# Editing an antibody Fv against a bS18 alanine N-acetyltransferase

The target, [ribosomal protein bS18]-alanine N-acetyltransferase from Erysipelotrichaceae: MIRQANEQDLKALARLEGRSFQNPWTIENIQQDLKVNPFSTILVDEEDGRIRAYLDLWITFEKAQIARIATDPEFRKQGLAKALIQKGIEMAQEQQAEEFSLDVRVSNQPAIALYESMGFIILHRSKNYYEGKEDGLLMAMGI

The starting Fv: VH: EVQLVESGGGLVQPGGSLRLSCAASGYIFDNYGIHWVRQAPGKGLEWVARVWFKDGDTSYNQKFKGRFTLSVDNSKNTAYLQMNSLRAEDTAVYYCARGRLKWWGQGTLVTVSS VL: DIQMTQSPSSLSASVGDRVTITCRSSQSLLYEKGKNFLHWYQQKPGKAPKLLIYTASNLQSGVPSRFSGSGSGTDFTLTISSLQPEDFATYFCSQGYRFPVTFGQGTKVEIK

Co-folded model of the target and the binder:
């Protein structure tokens, strides 16, 4: 079930970050977006009291962009990321955004293929975007 | 880098019709929106309508309902504003804009006068 | 429709002056976590409007830091801390909370 995050989710989100990334966001980073950043909307996929995936979406003016997306390794390949992104697009449209974007590692071919199937196109390649070592792709679509 | 160029403005008599064009270049999403905003000489800005290129979906300011019609030609990346039953108060510079009114064209002047 | 009212309609000022323009909406523009759907545009004679500030207080890329926005709900302010020659223009507020998009009537800032 997809829902907006709340303060009770902070520890679970920090744990998910630690399980998903080499350089995880801190609980303070997540809390800043959850409670303070007016542009942020945090969505979670929850099943049986477990947060399985989350999306931090920044909706500014004409743009919405994925600030962070993670799926718990135990629950990957079940369409959770796609469902979160689809809900994120709906929320961005409600706030009158007209573009939706994300960054992805050039090596992450499965994610790139998924995003292309959803209508994203590659706009730009940023050299050494990830850890100063791997290029990132800026992908976007009109919504 | 997206550029928007309006054309089709000119002098028209009251009761007449005019079609404005908004040609977009440099932006290649298959789904994007074009807005029309007008400004009478020396006056403020007035939102007219918006059209989406993918499905032609439109939203109109109710003030113009029935007189103005938007359409798109995807093969030319061009949106059209068809204006009918024109009145003197429709005299304005007409701008097209994109990205929630972030990027604007240069405008085209429509003058409705006898 | 949400009506937007600006004050003043015009003002004369000198280079270096602090300029303040107010905008009032007929309905609250406040969304969650303090996000306000109030935007400011600058328009120079013969030119299209240029987005200056979005969501009340956020400067658009390339806009000088002498511009700032504040306010919430129904009352908003655009401030130019030290007016420069290129700032003589007309300024509009706009709401993006509900369609139709509506604008204030504009504030013309002229050189004294």
């Amino acid at each position: 079930m997809i829902r907006q995050a709340n303060e009770q989710d902070l520890k679970a989100l920090a744990r998910l970050e630690g399980r998903s990334f080499q350089n995880p966001w801190t609980i303070e980073n997540i809390q800043q977006d959850l409670k303070v950043n007016p542009f942020s909307t945090i969505l979670v996929d929850e099943e049986d009291g477990r947060i399985r995936a989350y999306l931090d979406l920044w909706i500014t003016f004409e743009k919405a962009q994925i600030a962070r997306i993670a799926t718990d390794p135990e629950f990957r390949k079940q369409g959770l990321a796609k469902a979160l992104i689809q809900k994120g697009i709906e929320m961005a449209q409600e706030q009158q955004a007209e573009e939706f974007s994300l960054d992805v590692r050039v090596s992450n071919q499965p994610a790139i293929a998924l995003y292309e199937s959803m209508g994203f196109i590659i706009l730009h390649r940023s050299k050494n975007y990830y850890e100063g070592k791997e290029d990132g792709l800026l992908m976007a679509m009109g919504i | 880098e997206v550029q928007l160029v309006e054309s089709g403005g000119g002098l028209v008599q009251p009761g007449g019709s005019l079609r404005l064009s908004c040609a977009a270049s440099g932006y290649i999403f298959d789904n994007y929106g074009i807005h029309w905003v007008r400004q009478a000489p020396g006056k403020g800005l007035e939102w007219v309508a918006r059209v989406w290129f993918k499905d032609g979906d439109t939203s109109y300011n109710q003030k113009f309902k029935g007189r103005f019609t938007l359409s798109v030609d995807n093969s030319k990346n061009t949106a059209y504003l068809q204006m009918n039953s024109l009145r003197a108060e429709d005299t304005a510079v007409y701008y097209c804009a994109r990205g929630r009114l972030k990027w604007w064209g240069q405008g085209t002047l429509v003058t409705v006068s006898s | 429709d949400i009506q937007m009212t600006q004050s003043p309609s015009s003002l004369s000022a000198s280079v270096g002056d602090r300029v303040t323009i107010t905008c009032r909406s007929s309905q609250s523009l406040l969304y969650e976590k303090g996000k306000n759907f109030l935007h400011w545009y600058q328009q120079k004679p013969g030119k299209a409007p240029k987005l200056l500030i979005y969501t009340a207080s956020n400067l658009q890329s390339g806009v000088p830091s002498r511009f700032s926005g504040s306010g919430s709900g129904t009352d908003f302010t655009l401030t130019i801390s030290s007016l420069q020659p290129e700032d003589f223009a007309t300024y509009f507020c706009s709401q993006g909370y509900r369609f139709p998009v509506t604008f204030g009537q504009g504030t013309k800032v002229e050189i004294k």

The site spans target D33 to S40, I59 to E62, Q93 to E99, I121, L123 and the C-terminal A140 to I143. Binder residues are marked VH or VL and numbered sequentially along each chain; unmarked residues are the target's. Every structure and binding effect here is a computed estimate, and nothing has been measured. Each trial edits the parent sequence, the best design so far.

## VH F29Y with VL F37V, N58R and G96S

Would these edits make the complex more or less stable? Much less stable, by prediction, so the parent sequence stays. No reliable binding arrangement emerges. In the parent sequence, VH F29 nestles against a largely nonpolar patch including L123, A140 and M141, while VL F37, N58 and G96 meet Q95, F39 and Q96 respectively. Any of these could be disturbed.

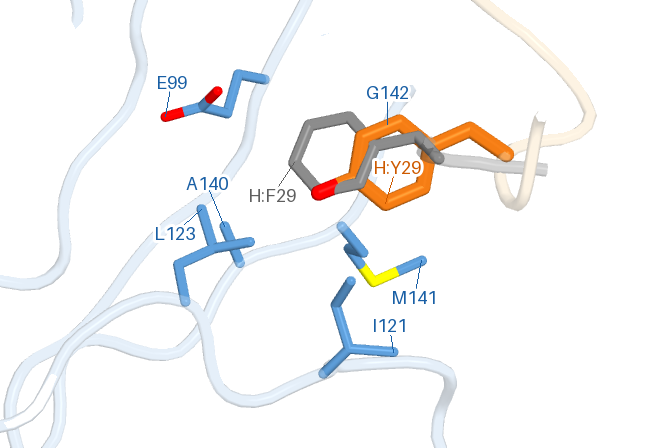
VH F29Y near E99, I121, L123 and A140 to G142, with the old side chain gray, the new orange and target residues blue. These views use one predicted model apiece and draw its polar contacts as dashes; the discussion ignores those that don't recur across predictions.

## VH D30P with VL V101T

Weaker or stronger with this pair? Stronger, as modelled, and both edits enter the parent sequence. In CDR-H1, VH D30 has no lasting contact, whereas proline rests on I121, which VH F29 relinquishes. A nonpolar ring plausibly suits isoleucine better than a carboxylate does. VL T101 grazes Q96 and VL Y31 leaves Q95; neither edit is isolated.

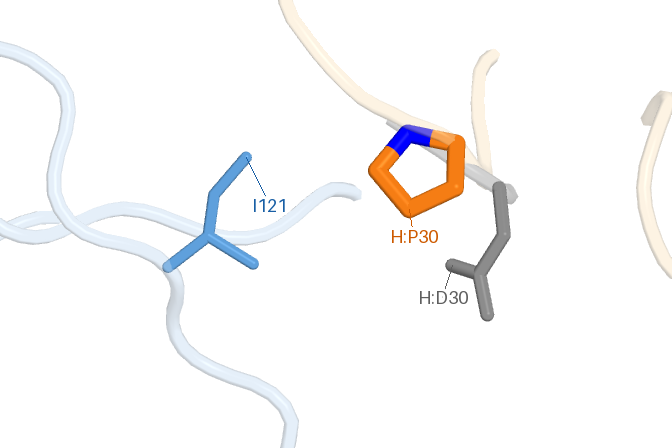
VH D30P beside I121.

## VH R50H and R100M

Do these edits favour binding or disfavour it? The prediction strongly disfavours them, and they are dropped. VH R100, in CDR-H3, hydrogen-bonds to the backbone of F61 and Q95. Methionine's side chain cannot do so, and it lies against P38 and F39 in a different binding arrangement. VH R50H also loses a faint touch on E98.

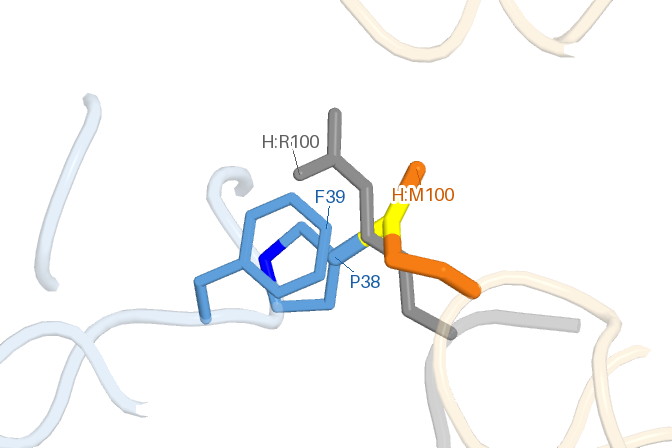
VH R100M with P38 and F39, the old binder laid onto the new pose.

## VH R100A with VL N58Y, Y97L and F99L

Would this set leave the complex more or less stable? Less stable, in the model, so it is set aside. VH A100 also ends up by P38 and F39 as the binder shifts, again suggesting that a polar side chain here helps position it. VL Y58 leaves F39, VL L97 bonds through its backbone to Q32, and VL L99 brushes V36.

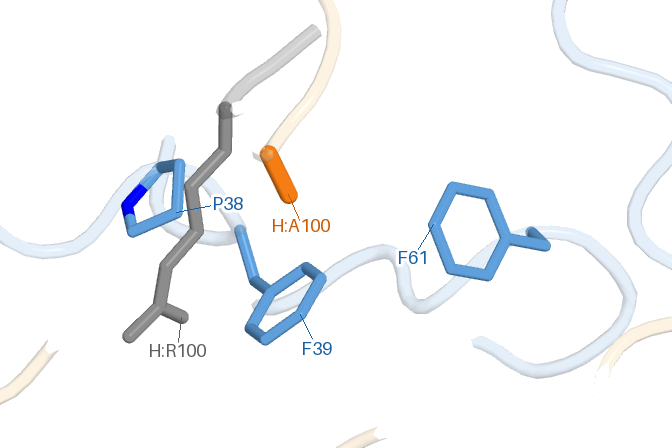
VH R100A with P38, F39 and F61, the old binder laid onto the new pose.

## VH K102R with VL F99K

Weaker or stronger with these two? Neither, by prediction, and the parent sequence stands. Arginine at VH 102 reproduces lysine's contact with F61 and salt bridge to E62, so either positive charge seems to serve. VL K99 sits closer against Q96 without evident benefit.

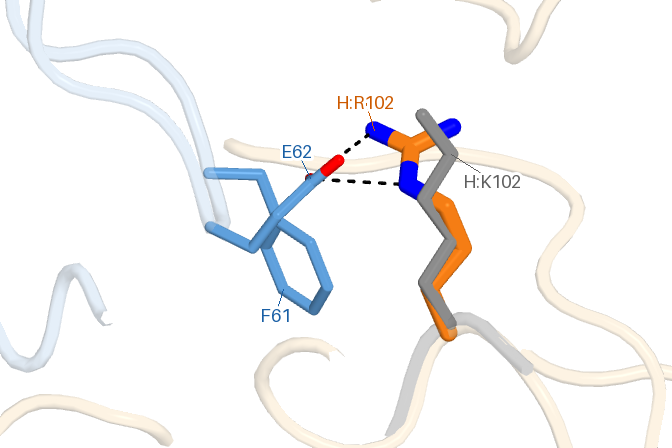
VH K102R beside F61 and E62.

## VH F29D with VL G96R

Does this pair favour binding or disfavour it? It is predicted to disfavour it heavily, yielding no dependable complex, and is discarded. Aspartate would bring a negative charge to the nonpolar patch beside acidic E99. Arginine could crowd the spot where VL G96 bonds through its backbone to Q96.

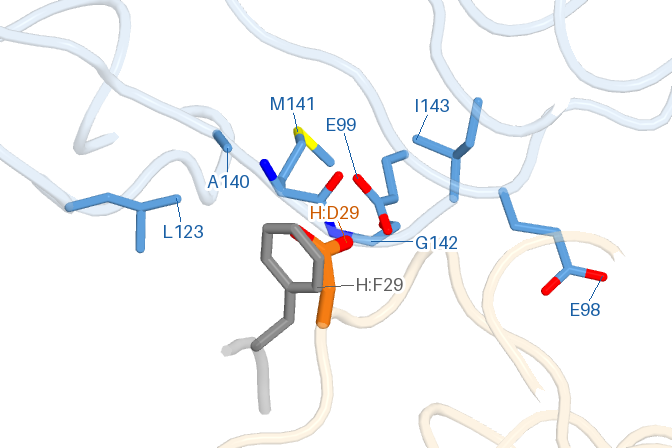
VH F29D laid onto the earlier pose, near E99, L123, A140 and M141.

## VH F29I, W52R and R100N with VL F99L

With these edits, would the complex be more or less stable? More stable, as computed, and all four join the parent sequence. VH I29 preserves phenylalanine's contacts. VH R52 trades tryptophan's contacts with E98 and I143 for a hydrogen bond to the backbone of I143, the target's last residue. VH N100 keeps the bonds to F61 and E98 but gives up Q95, and VL L99 still only skims Q96.

VH P30 also gains a backbone bond to G142, and VH N31 settles against that residue, while VL G96 loses its bond to Q96. A closer fit at the C-terminus may explain the gain, though no single edit can be credited.

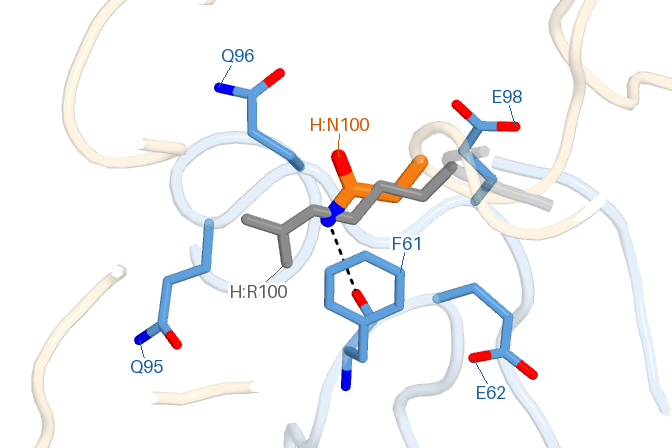
VH R100N among F61, E62, Q95, Q96 and E98.

## VH R52S with VL H39V

Weaker or stronger after these edits? Far weaker, the model suggests, with no trustworthy placement, so neither is kept. Serine is probably too short to reach I143 from CDR-H2, and valine removes the VL H39 ring that lies against F61.

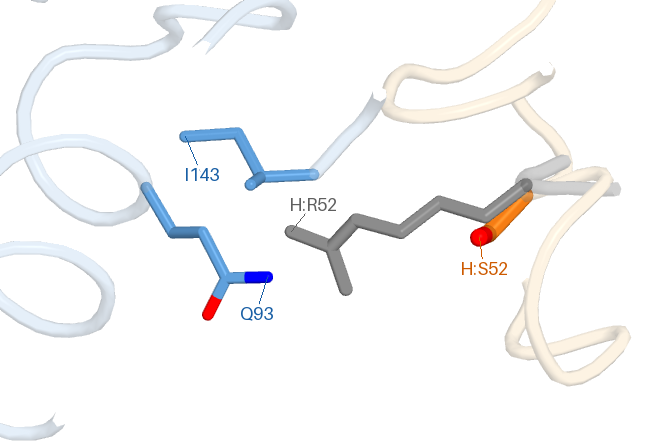
VH R52S laid onto the earlier pose, near Q93 and I143.

## VH P30N, N100I and W103K with VL F37S

Does this combination favour binding or disfavour it? It sharply disfavours predicted binding and is dropped. No convincing complex forms. The edits remove the rings meeting I121 (VH P30), E62 (VH W103) and Q95 (VL F37), and isoleucine cannot supply the VH N100 side-chain bond to F61.

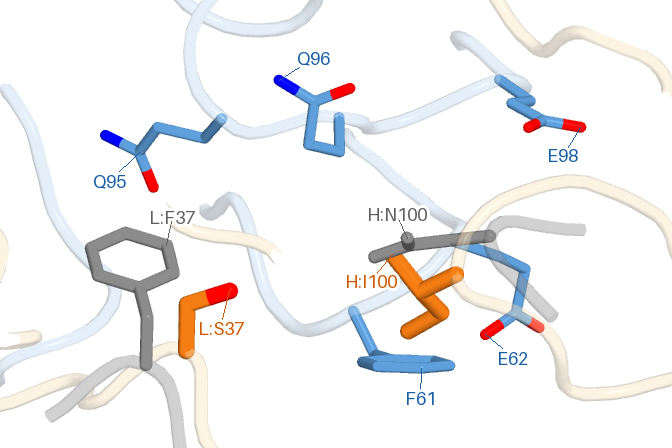
VH N100I and VL F37S laid onto the earlier pose, near F61, E62, Q95, Q96 and E98.

## VH G99D with VL K35G

Would these make the complex more or less stable? Much less stable in the calculation, which finds no firm arrangement; the parent sequence stays. VL K35, in CDR-L1, runs along P38 and F39 and hydrogen-bonds to Q95 and the I59 backbone, all beyond glycine's reach. Aspartate adds negative charge where VH G99 bonds to acidic E98.

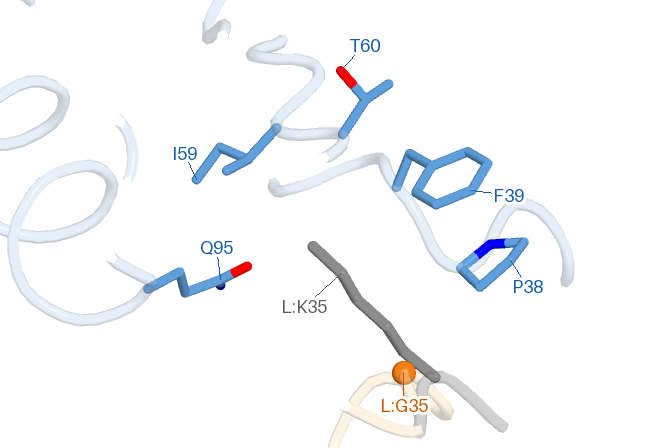
VL K35G laid onto the earlier pose, near P38, F39, I59, T60 and Q95.

## VH I28R with VL L99N

Weaker or stronger with this pair? Neither, as modelled, so the parent sequence is retained. VH R28 leans on L123 as isoleucine does, and VL N99 loses only a marginal touch on Q96. The VH P30 and N31 contacts with G142 also vanish, so they may be dispensable.

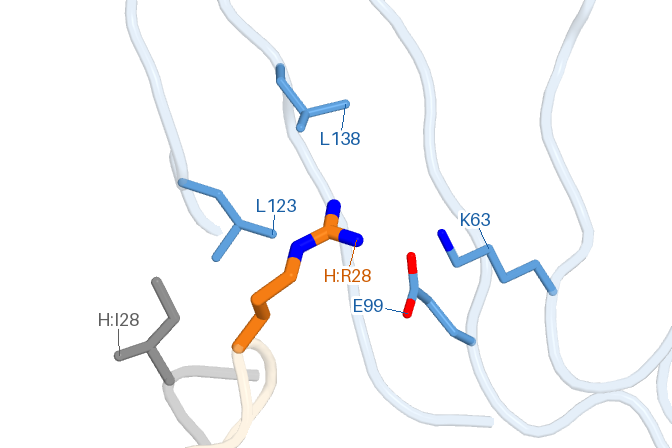
VH I28R with K63, E99, L123 and L138, the old binder laid onto the new pose.

## VH Y32R and N100R with VL K35I and F37L

Do these edits favour binding or disfavour it? They strongly disfavour it in the prediction and are not kept. VH R32 turns a hydrogen bond with E99 into a salt bridge, and VH R100 regains Q95. However, VL I35 keeps P38 and F39 without the bonds to I59 and Q95, and VL L37 loses Q95. Since earlier parent sequences accommodate VH R100, the VL losses are likelier suspects.

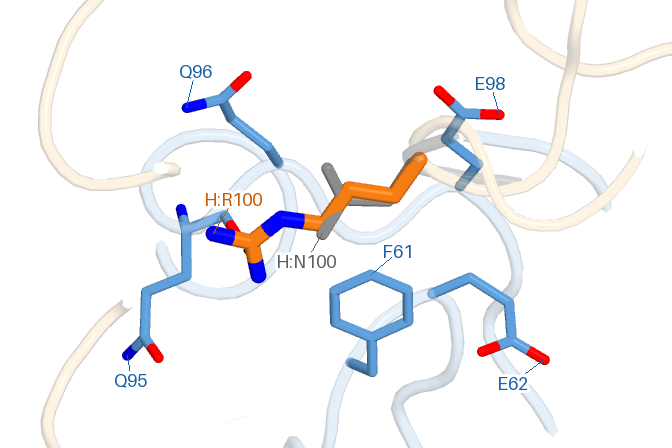
VH N100R among F61, E62, Q95, Q96 and E98.

## VH G99E with VL K35W

Would the complex be more or less stable with these? Far less stable, by prediction, without a credible binding arrangement, so both are dropped. Glutamate could repel E98, and tryptophan replaces the slender VL lysine with a bulky ring that probably cannot reproduce its bonds to I59 and Q95.

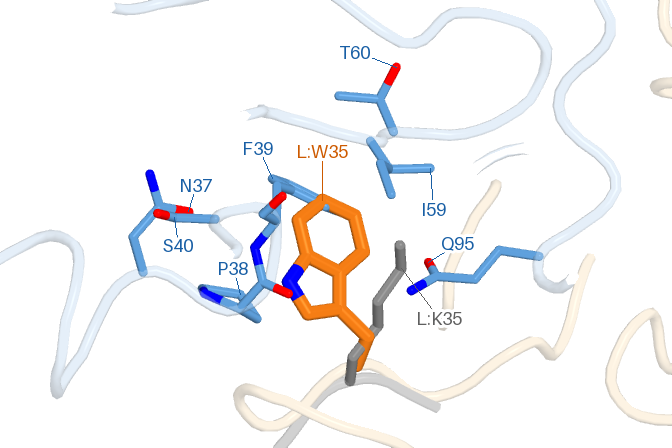
VL K35W laid onto the earlier pose, near N37 to S40, I59, T60 and Q95.

## VH G99L and W103F

Weaker or stronger with both? Neither, in the model, and the parent sequence stands. VH L99 keeps the backbone bond to E98 and adds contact with E62 and E98, so a side chain can fit here. VH F103 loses E62, and VH Y32 replaces VH P30 and N31 at G142. Gains and losses may cancel.

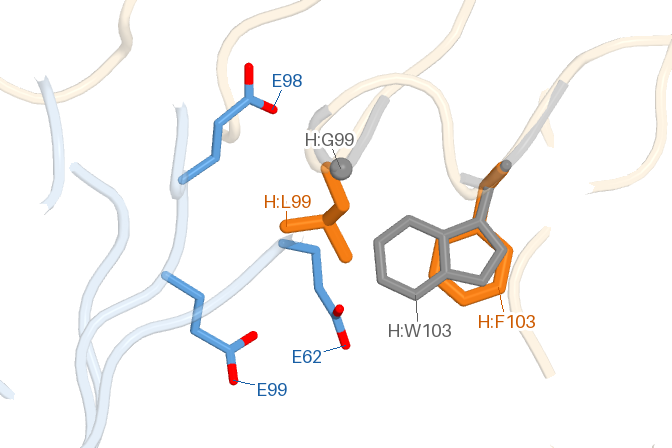
VH G99L and W103F near E62, E98 and E99.

## VH G99D with VL G96S

Does this pair favour binding or disfavour it? Predicted binding suffers greatly, and the pair is discarded. VH D99 loses the E98 bond and merely grazes F61, consistent with charge repulsion. VL S96 meets F39 instead of Q96, while VH N100 loses Q96 and VH W103 loses E62.

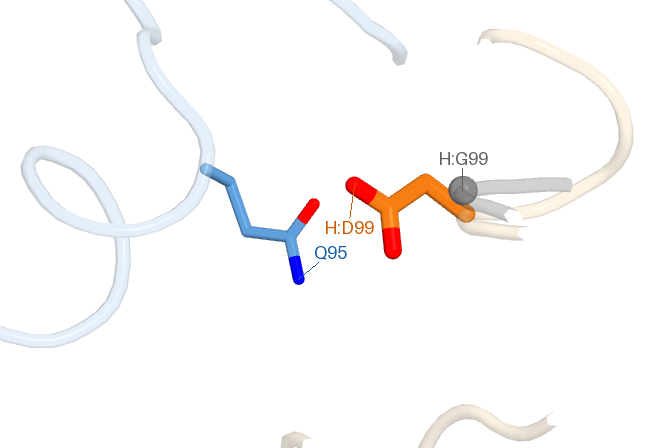
VH G99D with Q95, the old binder laid onto the new pose.

## VH G99R with VL K33R

Would these edits make the complex more or less stable? Much less stable, as computed, so the parent sequence stays. VH R99 keeps the E98 bond and adds a salt bridge to E99, and VL R33 retains lysine's bonds to the backbone of D33, L34, N37 and S40. VH W103 loses E62 and VH P30 and N31 lose G142, but similar losses are tolerated with VH G99L and W103F. The contacts do not explain this result.

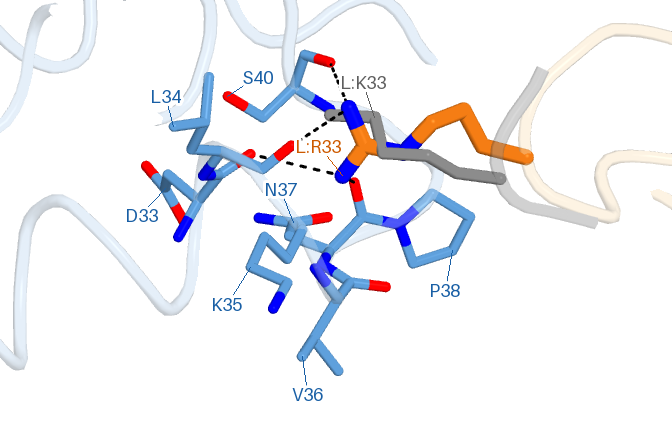
VL K33R beside the target's D33 to P38 and S40.

## What does this target want from a binder?

The best design carries VH F29I, D30P, W52R and R100N with VL F99L and V101T, and is predicted to bind far better than the start.

Its sequence: VH: EVQLVESGGGLVQPGGSLRLSCAASGYIIPNYGIHWVRQAPGKGLEWVARVRFKDGDTSYNQKFKGRFTLSVDNSKNTAYLQMNSLRAEDTAVYYCARGNLKWWGQGTLVTVSS VL: DIQMTQSPSSLSASVGDRVTITCRSSQSLLYEKGKNFLHWYQQKPGKAPKLLIYTASNLQSGVPSRFSGSGSGTDFTLTISSLQPEDFATYFCSQGYRLPTTFGQGTKVEIK

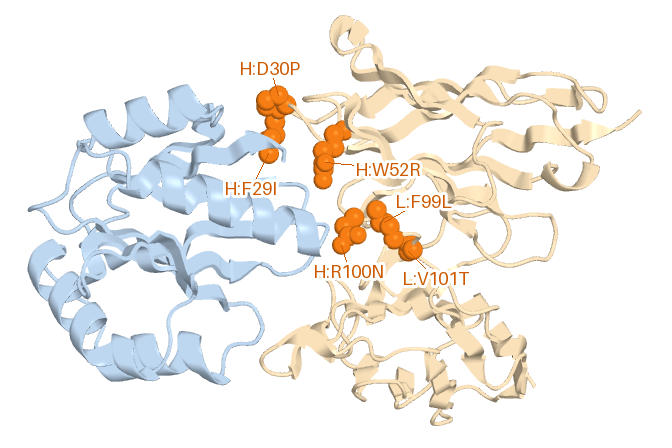
The final complex, with the target pale blue, the binder pale orange and changed side chains as orange spheres.

The predictions favour nonpolar side chains at VH 29 and 30, against L123, A140, M141 and I121. They favour hydrogen-bond donors facing exposed target backbone: arginine at VH 52 for I143, asparagine or arginine at VH 100 for F61, and lysines at VL 33 and 35 for the D33 to S40 stretch and I59. Lysine or arginine at VH 102 complements E62, and the rings of VL F37, H39 and Y54 cover Q95, F61 and F39. VH 28 and VL 99 appear tolerant.

Designs fare worse in the model with charge at VH 99, a nonpolar residue at VH 100, or replacements for VL K35, F37 or G96. Those edits always come with others, so each warning is an inference. An extra salt bridge to E99 is no guarantee of better predicted binding.